Client: What surface does the binder cover on my target, a bacterial thioesterase?

The target sequence is MSDNKLTSREDYKRFYPITTRWMDNDFFGHINNVNYYSFFDTTINRFLIETGHGPFKDNTKAFYVVHSSCNYISSIAYPKEIEAGLIAKKIGESSVTYGLGIFIKKANTVSAFGEFVHVYVDRLVNKPLPIPQKIRQTLILVLKESTL

The starting design, a 72-residue minibinder, is QKTYTFTFSRGQLDMSDEKALKNVERFFKDNGFSDSLMKKYMAKMRAKGGKITFREFLAIFNEAMQEKKAEQ

Here is the predicted structure of the unmutated complex.
């Protein structure tokens, strides 16, 4: 019964492989810290696209990042095989809070973990909207199970 | 055990806010940027009103990393 840690593989509902590039390494041979934010962003959007909610022809609505954090535990370097773990920690009326973790393949403990908050927005007027029911049902697939 | 947190009020990081500036400055310094490169790219983030989206923040920082690599 985990109290809200995001450091173990078991804390996540889905995993996505992350392709790294030689260019992702910094001067010291480790993946640059900003790339972890890109990995997190890509993972969330890959989840939404693969579950049928991609921004194909109608781009008047979107999720905006309103909060992001990343906790760096240990460094990783190209060409290590890595993957991102995804979980929805909570789903509000217009917002969703995601937990994300970066793992070396087969590792049980994160190399980095973070939290992203998305708000569903009408892009024309920049105002929050309720998350559509179809998207909410998709988010529930990765929603953290309640503890008793 | 380093943590970086960025808040994008209404989807935008406000580069006129002192807390935001300090967080971005720390992020540059911890990634080994010289003061001159850091100031250059923080000025890019402040351009055009000083409010940038998450995607703009990432794009500018990645550009900064490429210039840093070219100087080495």
């Amino acid at each position: 019964m985990s109290d809200n840690k995001l450091t173990s593989r078991e804390d996540y509902k889905r995993f996505y492989p992350i392709t790294t590039r030689w260019m992702d390494n910094d001067f010291f041979g480790h993946i640059n810290n900003v790339n972890y934010y890109s990995f997190f962003d890509t993972t969330i959007n890959r989840f939404l696209i693969e579950t049928g909610h991609g921004p194909f022809k109608d781009n008047t609505k979107a999720f905006y990042v309103v909060h992001s954090s990343c906790n760096y535990i240990s460094s990783i370097a190209y060409p290590k095989e890595i993957e991102a773990g995804l979980i929805a920690k909570k789903i509000g009326e217009s917002s969703v809070t995601y937990g994300l973790g970066i793992f070396i393949k087969k590792a049980n403990t994160v190399s980095a973990f973070g939290e992203f908050v998305h708000v569903y927005v009408d892009r024309l007027v920049n105002k929050p909207l309720p998350i559509p029911q179809k998207i909410r049902q998709t988010l529930i697939l990765v929603l953290k199970e309640s503890t008793l | 055990q380093k943590t970086y947190t960025f808040t994008f009020s209404r989807g935008q990081l406000d580069m006129s806010d002192e807390k935001a500036l300090k967080n971005v400055e720390r992020f540059f310094k911890d990634n080994g940027f010289s003061d001159s490169l850091m100031k250059k790219y923080m000025a890019k983030m402040r351009a055009k009103g000083g409010k940038i989206t998450f995607r703009e923040f990432l794009a500018i920082f990645n550009e900064a990393m490429q210039e840093k690599k070219a100087e080495q």

Consultant: It covers a target strand running from Y64 to Y72, the neighbouring helix bearing V34, Y37 and D41, and a patch around M23 and N25. The binder's first strand pairs with the target strand, while its first and third helices face the target helix. All structures and binding effects here are computed predictions, not measurements.

Client: Does changing the binder's F to Y at position 8 and L to I at position 58 favour binding or disfavour it?

Consultant: The prediction favours it, so both are kept. Y8, on the binder's strand, retains the backbone pairing with target V66 and packing on V65 and V66, adding contact with H67 and a hydrogen bond to S68. In the third helix, I58 settles against target V34 and Y37, which leucine only grazes. Either could explain the gain.

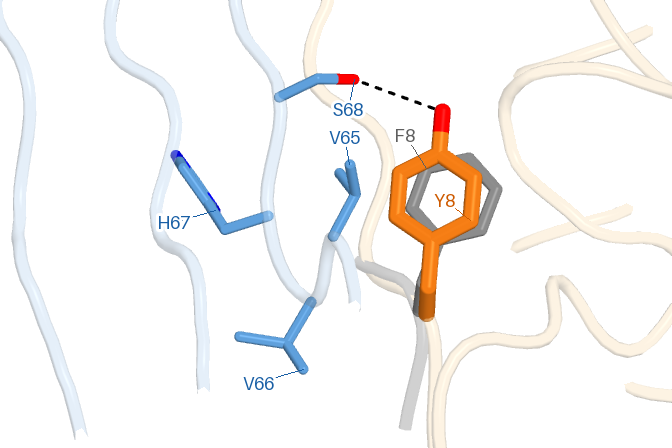
F to Y at position 8 beside target V65, V66, H67 and S68, with the old side chain gray, the new one orange and target residues blue. Dashes in these pictures mark polar contacts in a single prediction; the text goes by what most predictions agree on, which may be fewer bonds.

Client: What do Q to N at position 1 and Y to R at position 4 do to the strength of the complex?

Consultant: They weaken it greatly in the prediction, leaving no reliable pose. Binder Q1 normally rests on target I73, and Y4 makes backbone hydrogen bonds to target Y37 and C70. Arginine may suit this strand position poorly, though the two effects cannot be separated.

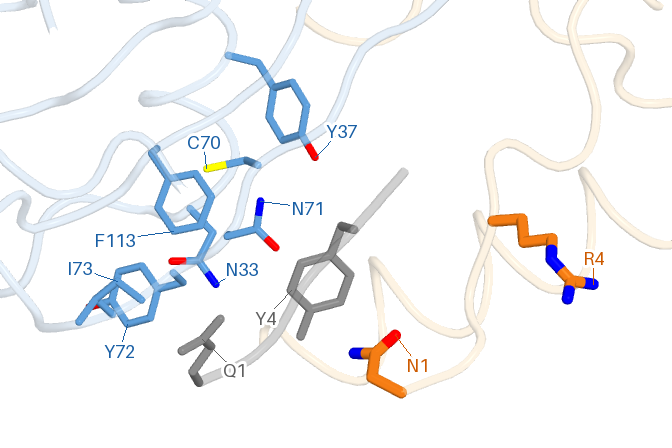
Q to N at position 1 and Y to R at position 4, overlaid on the earlier pose near target Y37, C70, Y72 and I73.

Client: With Y to F at position 8 and N to L at position 31, would the binder lose grip?

Consultant: Yes, its predicted grip loosens. L31, in the first helix, gains packing on target N33, but F8 loses the H67 contact and the S68 hydrogen bond. That suggests the tyrosine hydroxyl is useful, although L31 may share the blame.

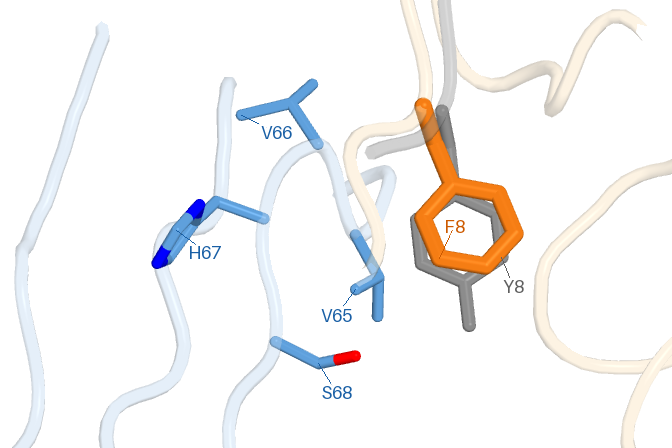
Y to F at position 8, with target V65, V66, H67 and S68.

Client: True or false: Y to M at position 8 with R to S at position 55 changes binding very little.

Consultant: False; predicted binding deteriorates sharply. Methionine still covers target V65 and V66 but loses H67 and S68. In the third helix, short, neutral serine gives up arginine's salt bridge to target D41. Both losses may contribute.

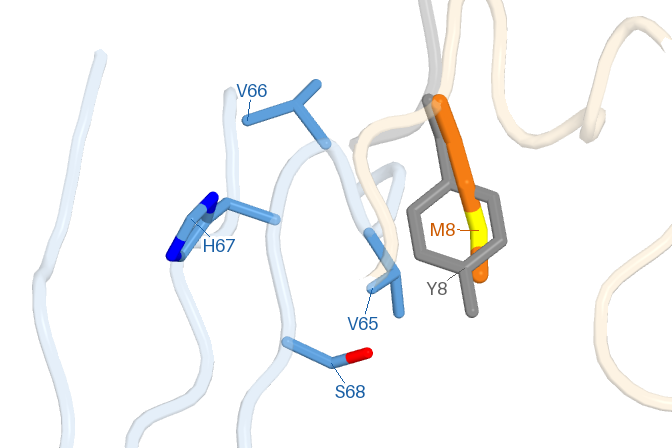
Y to M at position 8, with target V65, V66, H67 and S68.

Client: Does the candidate with F to I at position 6 and F to Y at position 27 bind more tightly than the best design so far?

Consultant: No, it is predicted to bind far more weakly. I6 keeps the strand pairing with target S68 but no longer packs on Y37. In the first helix, Y27 retains target Y37 while losing N33 and V34. Both phenylalanines seem to fit this surface better.

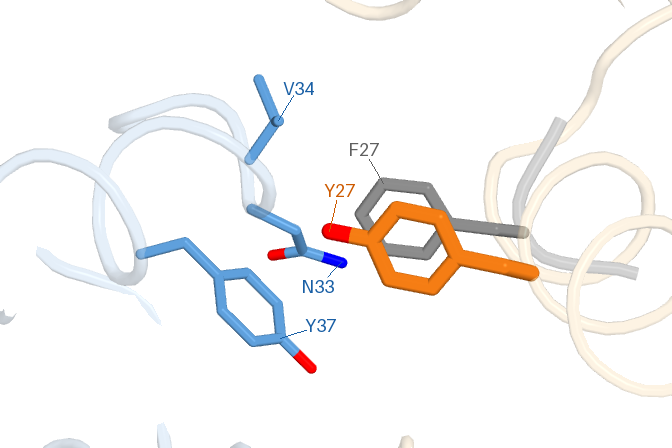
F to Y at position 27, with target N33, V34 and Y37.

Client: Are F to K at position 6 and Y to E at position 8 bad news for binding?

Consultant: Yes, very bad news in the prediction, with no dependable placement of the binder. Charged side chains replace the rings covering target Y37, V65 and V66, and burying charge against such nonpolar groups is probably costly.

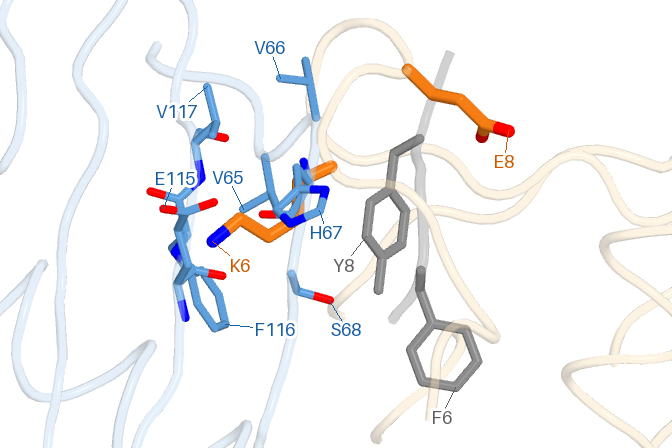
F to K at position 6 and Y to E at position 8, overlaid on the earlier pose near target V65, V66, H67 and S68.

Client: Do F to L at position 54 and I to L at position 58 favour binding or disfavour it?

Consultant: They are predicted to disfavour it. Binder F54, in the third helix, spans target Y37, D41, V65, S68 and F116, whereas leucine reaches only D41 and F116. L58 still packs on V34 and Y37 and adds S38, so the missing ring is the likelier cause.

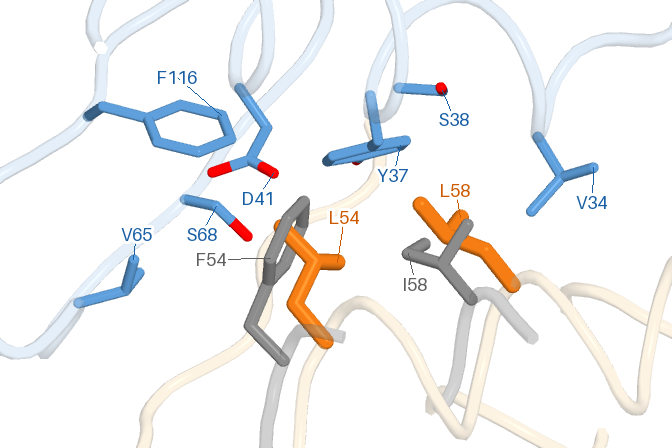
F to L at position 54 and I to L at position 58, with target V34, Y37, D41, V65 and F116.

Client: What do R to G at position 10 and N to K at position 62 do to the complex?

Consultant: They strengthen it in the prediction, and both carry forward. Binder loop position 10 only brushes the target either way. In the third helix, lysine turns asparagine's faint contacts into packing on target V34 and a hydrogen bond to S38. Its long, polar-tipped chain is the more visible explanation, though glycine may help.

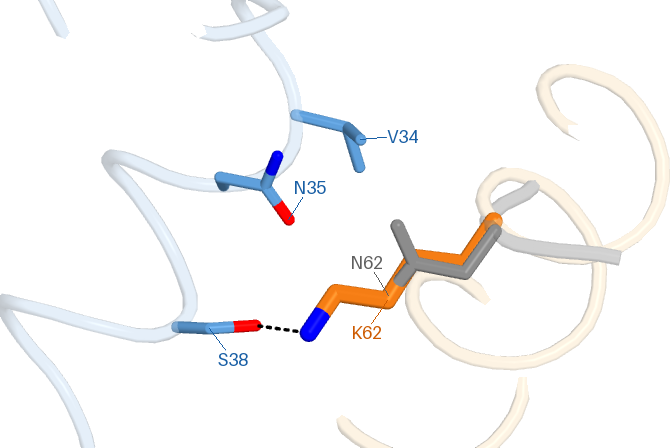
N to K at position 62, with target V34, N35 and S38.

Client: Would K to E at position 2 and F to V at position 61 cost the binder its grip?

Consultant: Some of it, yes; the modelled grip loosens. Position 2 keeps its backbone bond to target Y72, and position 61 still touches V34, so their own contacts explain little. Binder F27 does lose target Y37, perhaps because the smaller valine supports it less well.

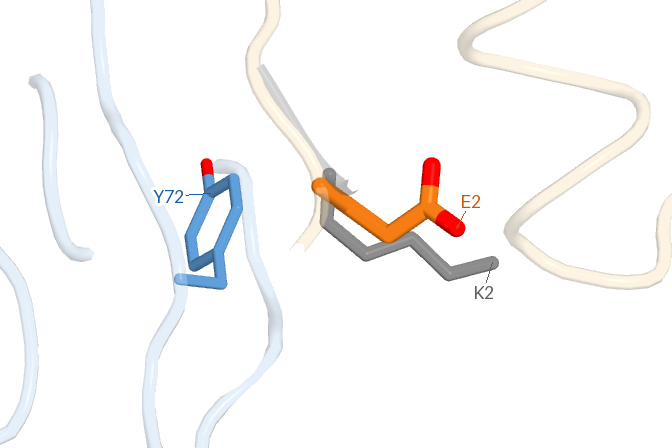
K to E at position 2, with target Y72.

Client: True or false: F to Y at position 27 with K to Y at position 62 makes little difference.

Consultant: False; computed binding falls steeply. Binder Y27 keeps only target N33, losing V34 and Y37. Y62 touches target M23 but surrenders lysine's contacts with V34 and S38. Both substitutions loosen the hold on the target helix, which probably explains the drop.

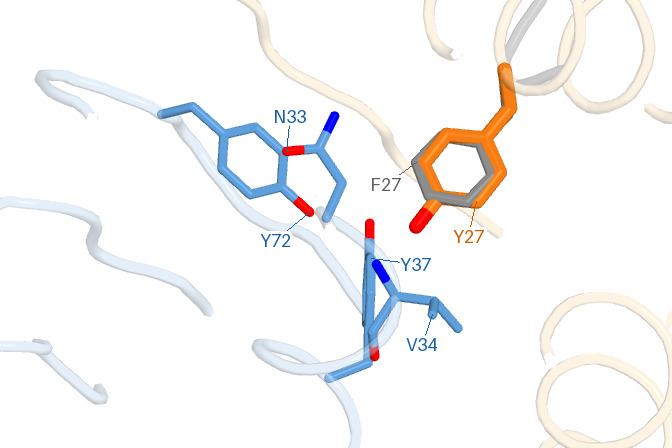
F to Y at position 27, with target N33, V34, Y37 and Y72.

Client: Is binding tighter with T to Y at position 3, F to I at position 6 and F to Y at position 27?

Consultant: No, it is predicted to be far weaker, and the pose becomes uncertain. Binder T3 normally packs against and hydrogen-bonds to target N71. The other two substitutions already fare badly as a pair, so this says little about position 3.

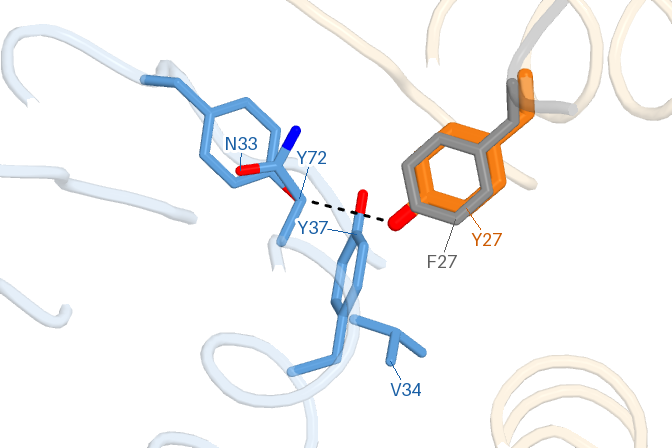
F to Y at position 27, with target N33, V34, Y37 and Y72.

Client: Is it bad news to change Y to T at position 8, I to L at position 58 and K to V at position 69?

Consultant: Yes, the predicted loss is large, and no trustworthy pose emerges. Threonine is probably too short to span target V65 through S68, and valine cannot make lysine's hydrogen bond to the target N25 backbone. Leucine at 58 docks in other designs, making it a lesser suspect.

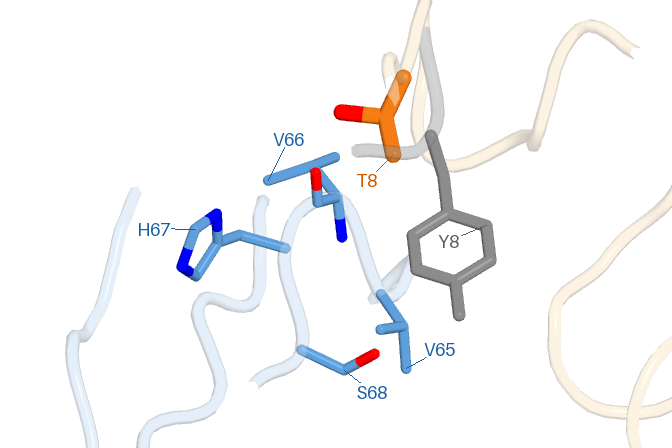
Y to T at position 8, overlaid on the earlier pose near target V65, V66, H67 and S68.

Client: Do Y to M at position 4 and I to N at position 58 favour binding or disfavour it?

Consultant: The prediction strongly disfavours them and gives no firm pose. Methionine removes the binder ring lying on target Y72, while asparagine puts a polar amide where isoleucine meets V34 and Y37. Either could undermine the fit.

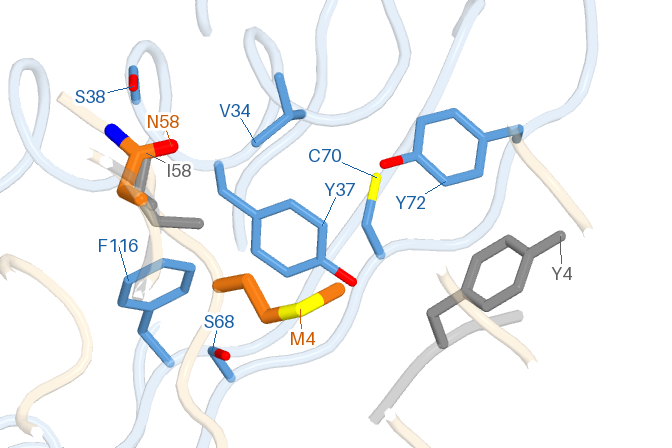
Y to M at position 4 and I to N at position 58, overlaid on the earlier pose near target V34, Y37, C70 and Y72.

Client: How do R to I at position 55, M to E at position 65 and K to R at position 69 affect the strength of the complex?

Consultant: They increase its predicted strength, so all three are kept. In the third helix, E65 packs on target N32 as methionine does, and R69 packs on M23 and hydrogen-bonds to its backbone instead of N25's. The gain comes despite I55 losing the salt bridge to target D41, so that bridge appears dispensable here.

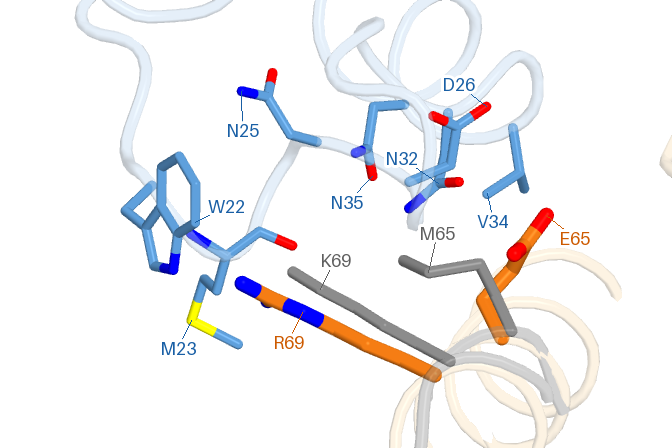
K to R at position 69 and M to E at position 65, with target M23, N25 and N32.

Client: With F to L at position 6 and I to N at position 55, would the binder lose grip?

Consultant: Yes, its predicted grip loosens greatly. Position 55 merely skims target D41 before and after. L6, like isoleucine there, keeps the backbone pairing but loses target Y37, and binder K62 also slips off V34. The missing ring is the likelier cause.

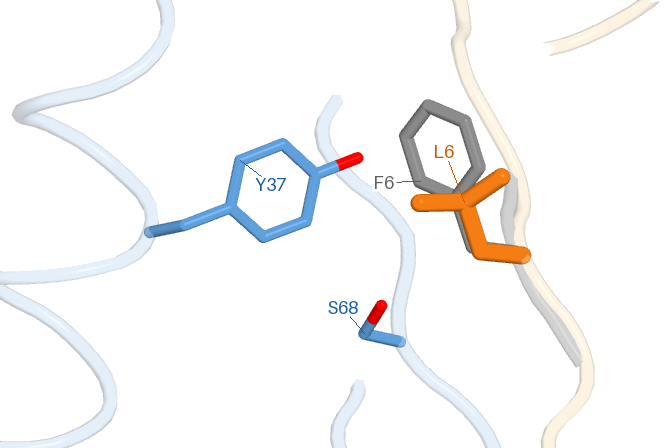
F to L at position 6, with target Y37 and S68.

Client: True or false: G to P at position 10 with K to Q at position 62 hardly changes binding.

Consultant: False; predicted binding deteriorates severely, with no credible pose. Proline may strain the binder loop following the strand, and shorter, neutral glutamine may not reproduce lysine's contacts with target V34 and S38.

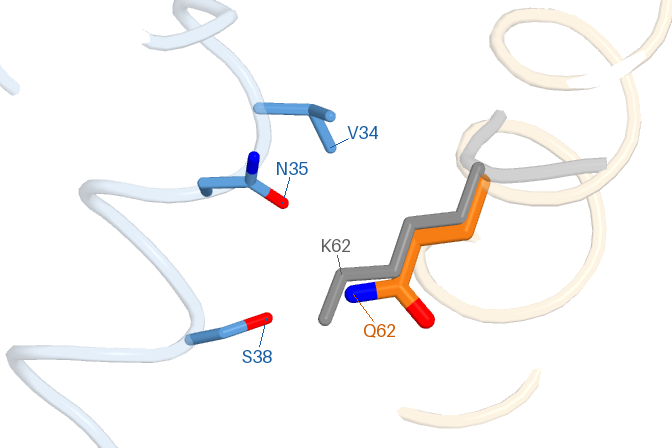
K to Q at position 62, overlaid on the earlier pose near target V34, N35 and S38.

Client: Does the candidate with I to R at position 55 and F to Y at position 61 bind more tightly than the best design so far?

Consultant: Yes, it is predicted to, and both are adopted. R55 restores the salt bridge to target D41, while Y61 packs on V34 as phenylalanine does. The recovered charge pair is a plausible cause, though tyrosine may contribute.

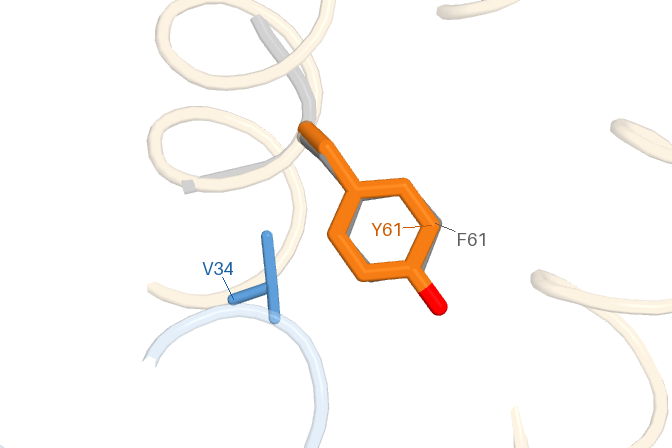
F to Y at position 61, with target V34.

Client: Are K to E at position 39 and R to K at position 69 bad news for binding?

Consultant: Neither good nor bad in the prediction, so the best design so far stands. Position 39, in the second helix, makes no lasting target contact. Arginine at 69 now bonds to the backbone of both target M23 and N25, and lysine does the same while also touching D26.

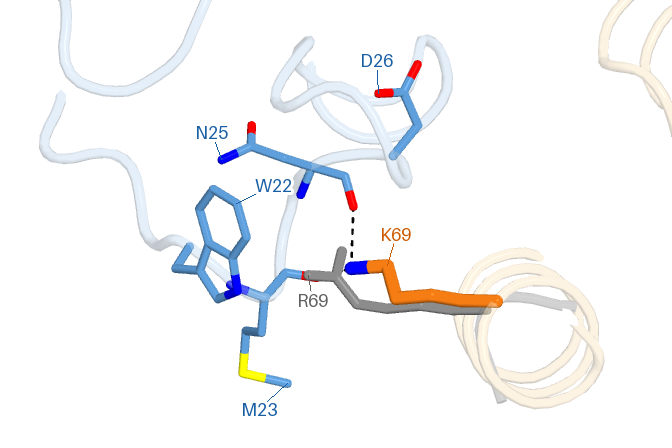
R to K at position 69, with target W22, M23, N25 and D26.

Client: Which design comes out best overall?

Consultant: The one carrying Y8, G10, I58, Y61, K62, E65 and R69, with the original R55 restored. It is predicted to bind far better than the start, with a confidently modelled interface.

Its sequence is QKTYTFTYSGGQLDMSDEKALKNVERFFKDNGFSDSLMKKYMAKMRAKGGKITFREFIAIYKEAEQEKRAEQ

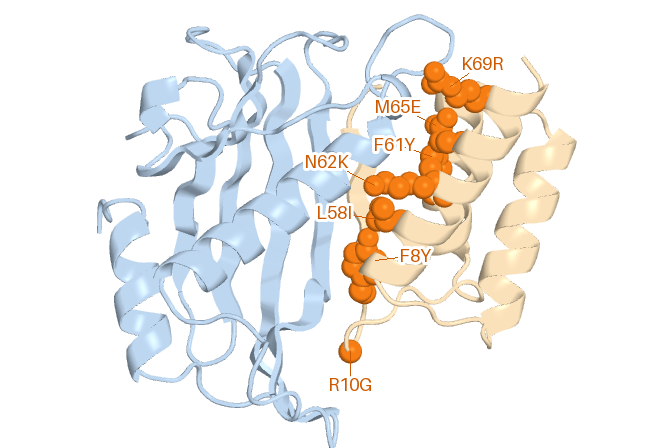
The whole final complex, with the target pale blue, the binder pale orange and side chains that differ from the start as orange spheres.

Client: What does this target want from a binder?

Consultant: The predictions favour a strand paired with target V66, S68, C70 and Y72, carrying aromatic side chains: Y4 against Y72, F6 against Y37, and Y8 across V65 to H67, hydrogen-bonding to S68. From the binder's helices, they favour F27, F54, I58 and a ring at 61, together covering target V34 and Y37. Around that core, they favour long, positively charged side chains: R55 for target D41, K62 for S38, and arginine or lysine at 69 for the M23 and N25 backbone.

Since the substitutions come in groups, individual roles remain inferences. The predictions argue against charges at binder positions 4, 6 and 8, replacing the interface rings with nonaromatic side chains, tyrosine at 27, asparagine at 58, proline at 10, and trading away the lysine at 62.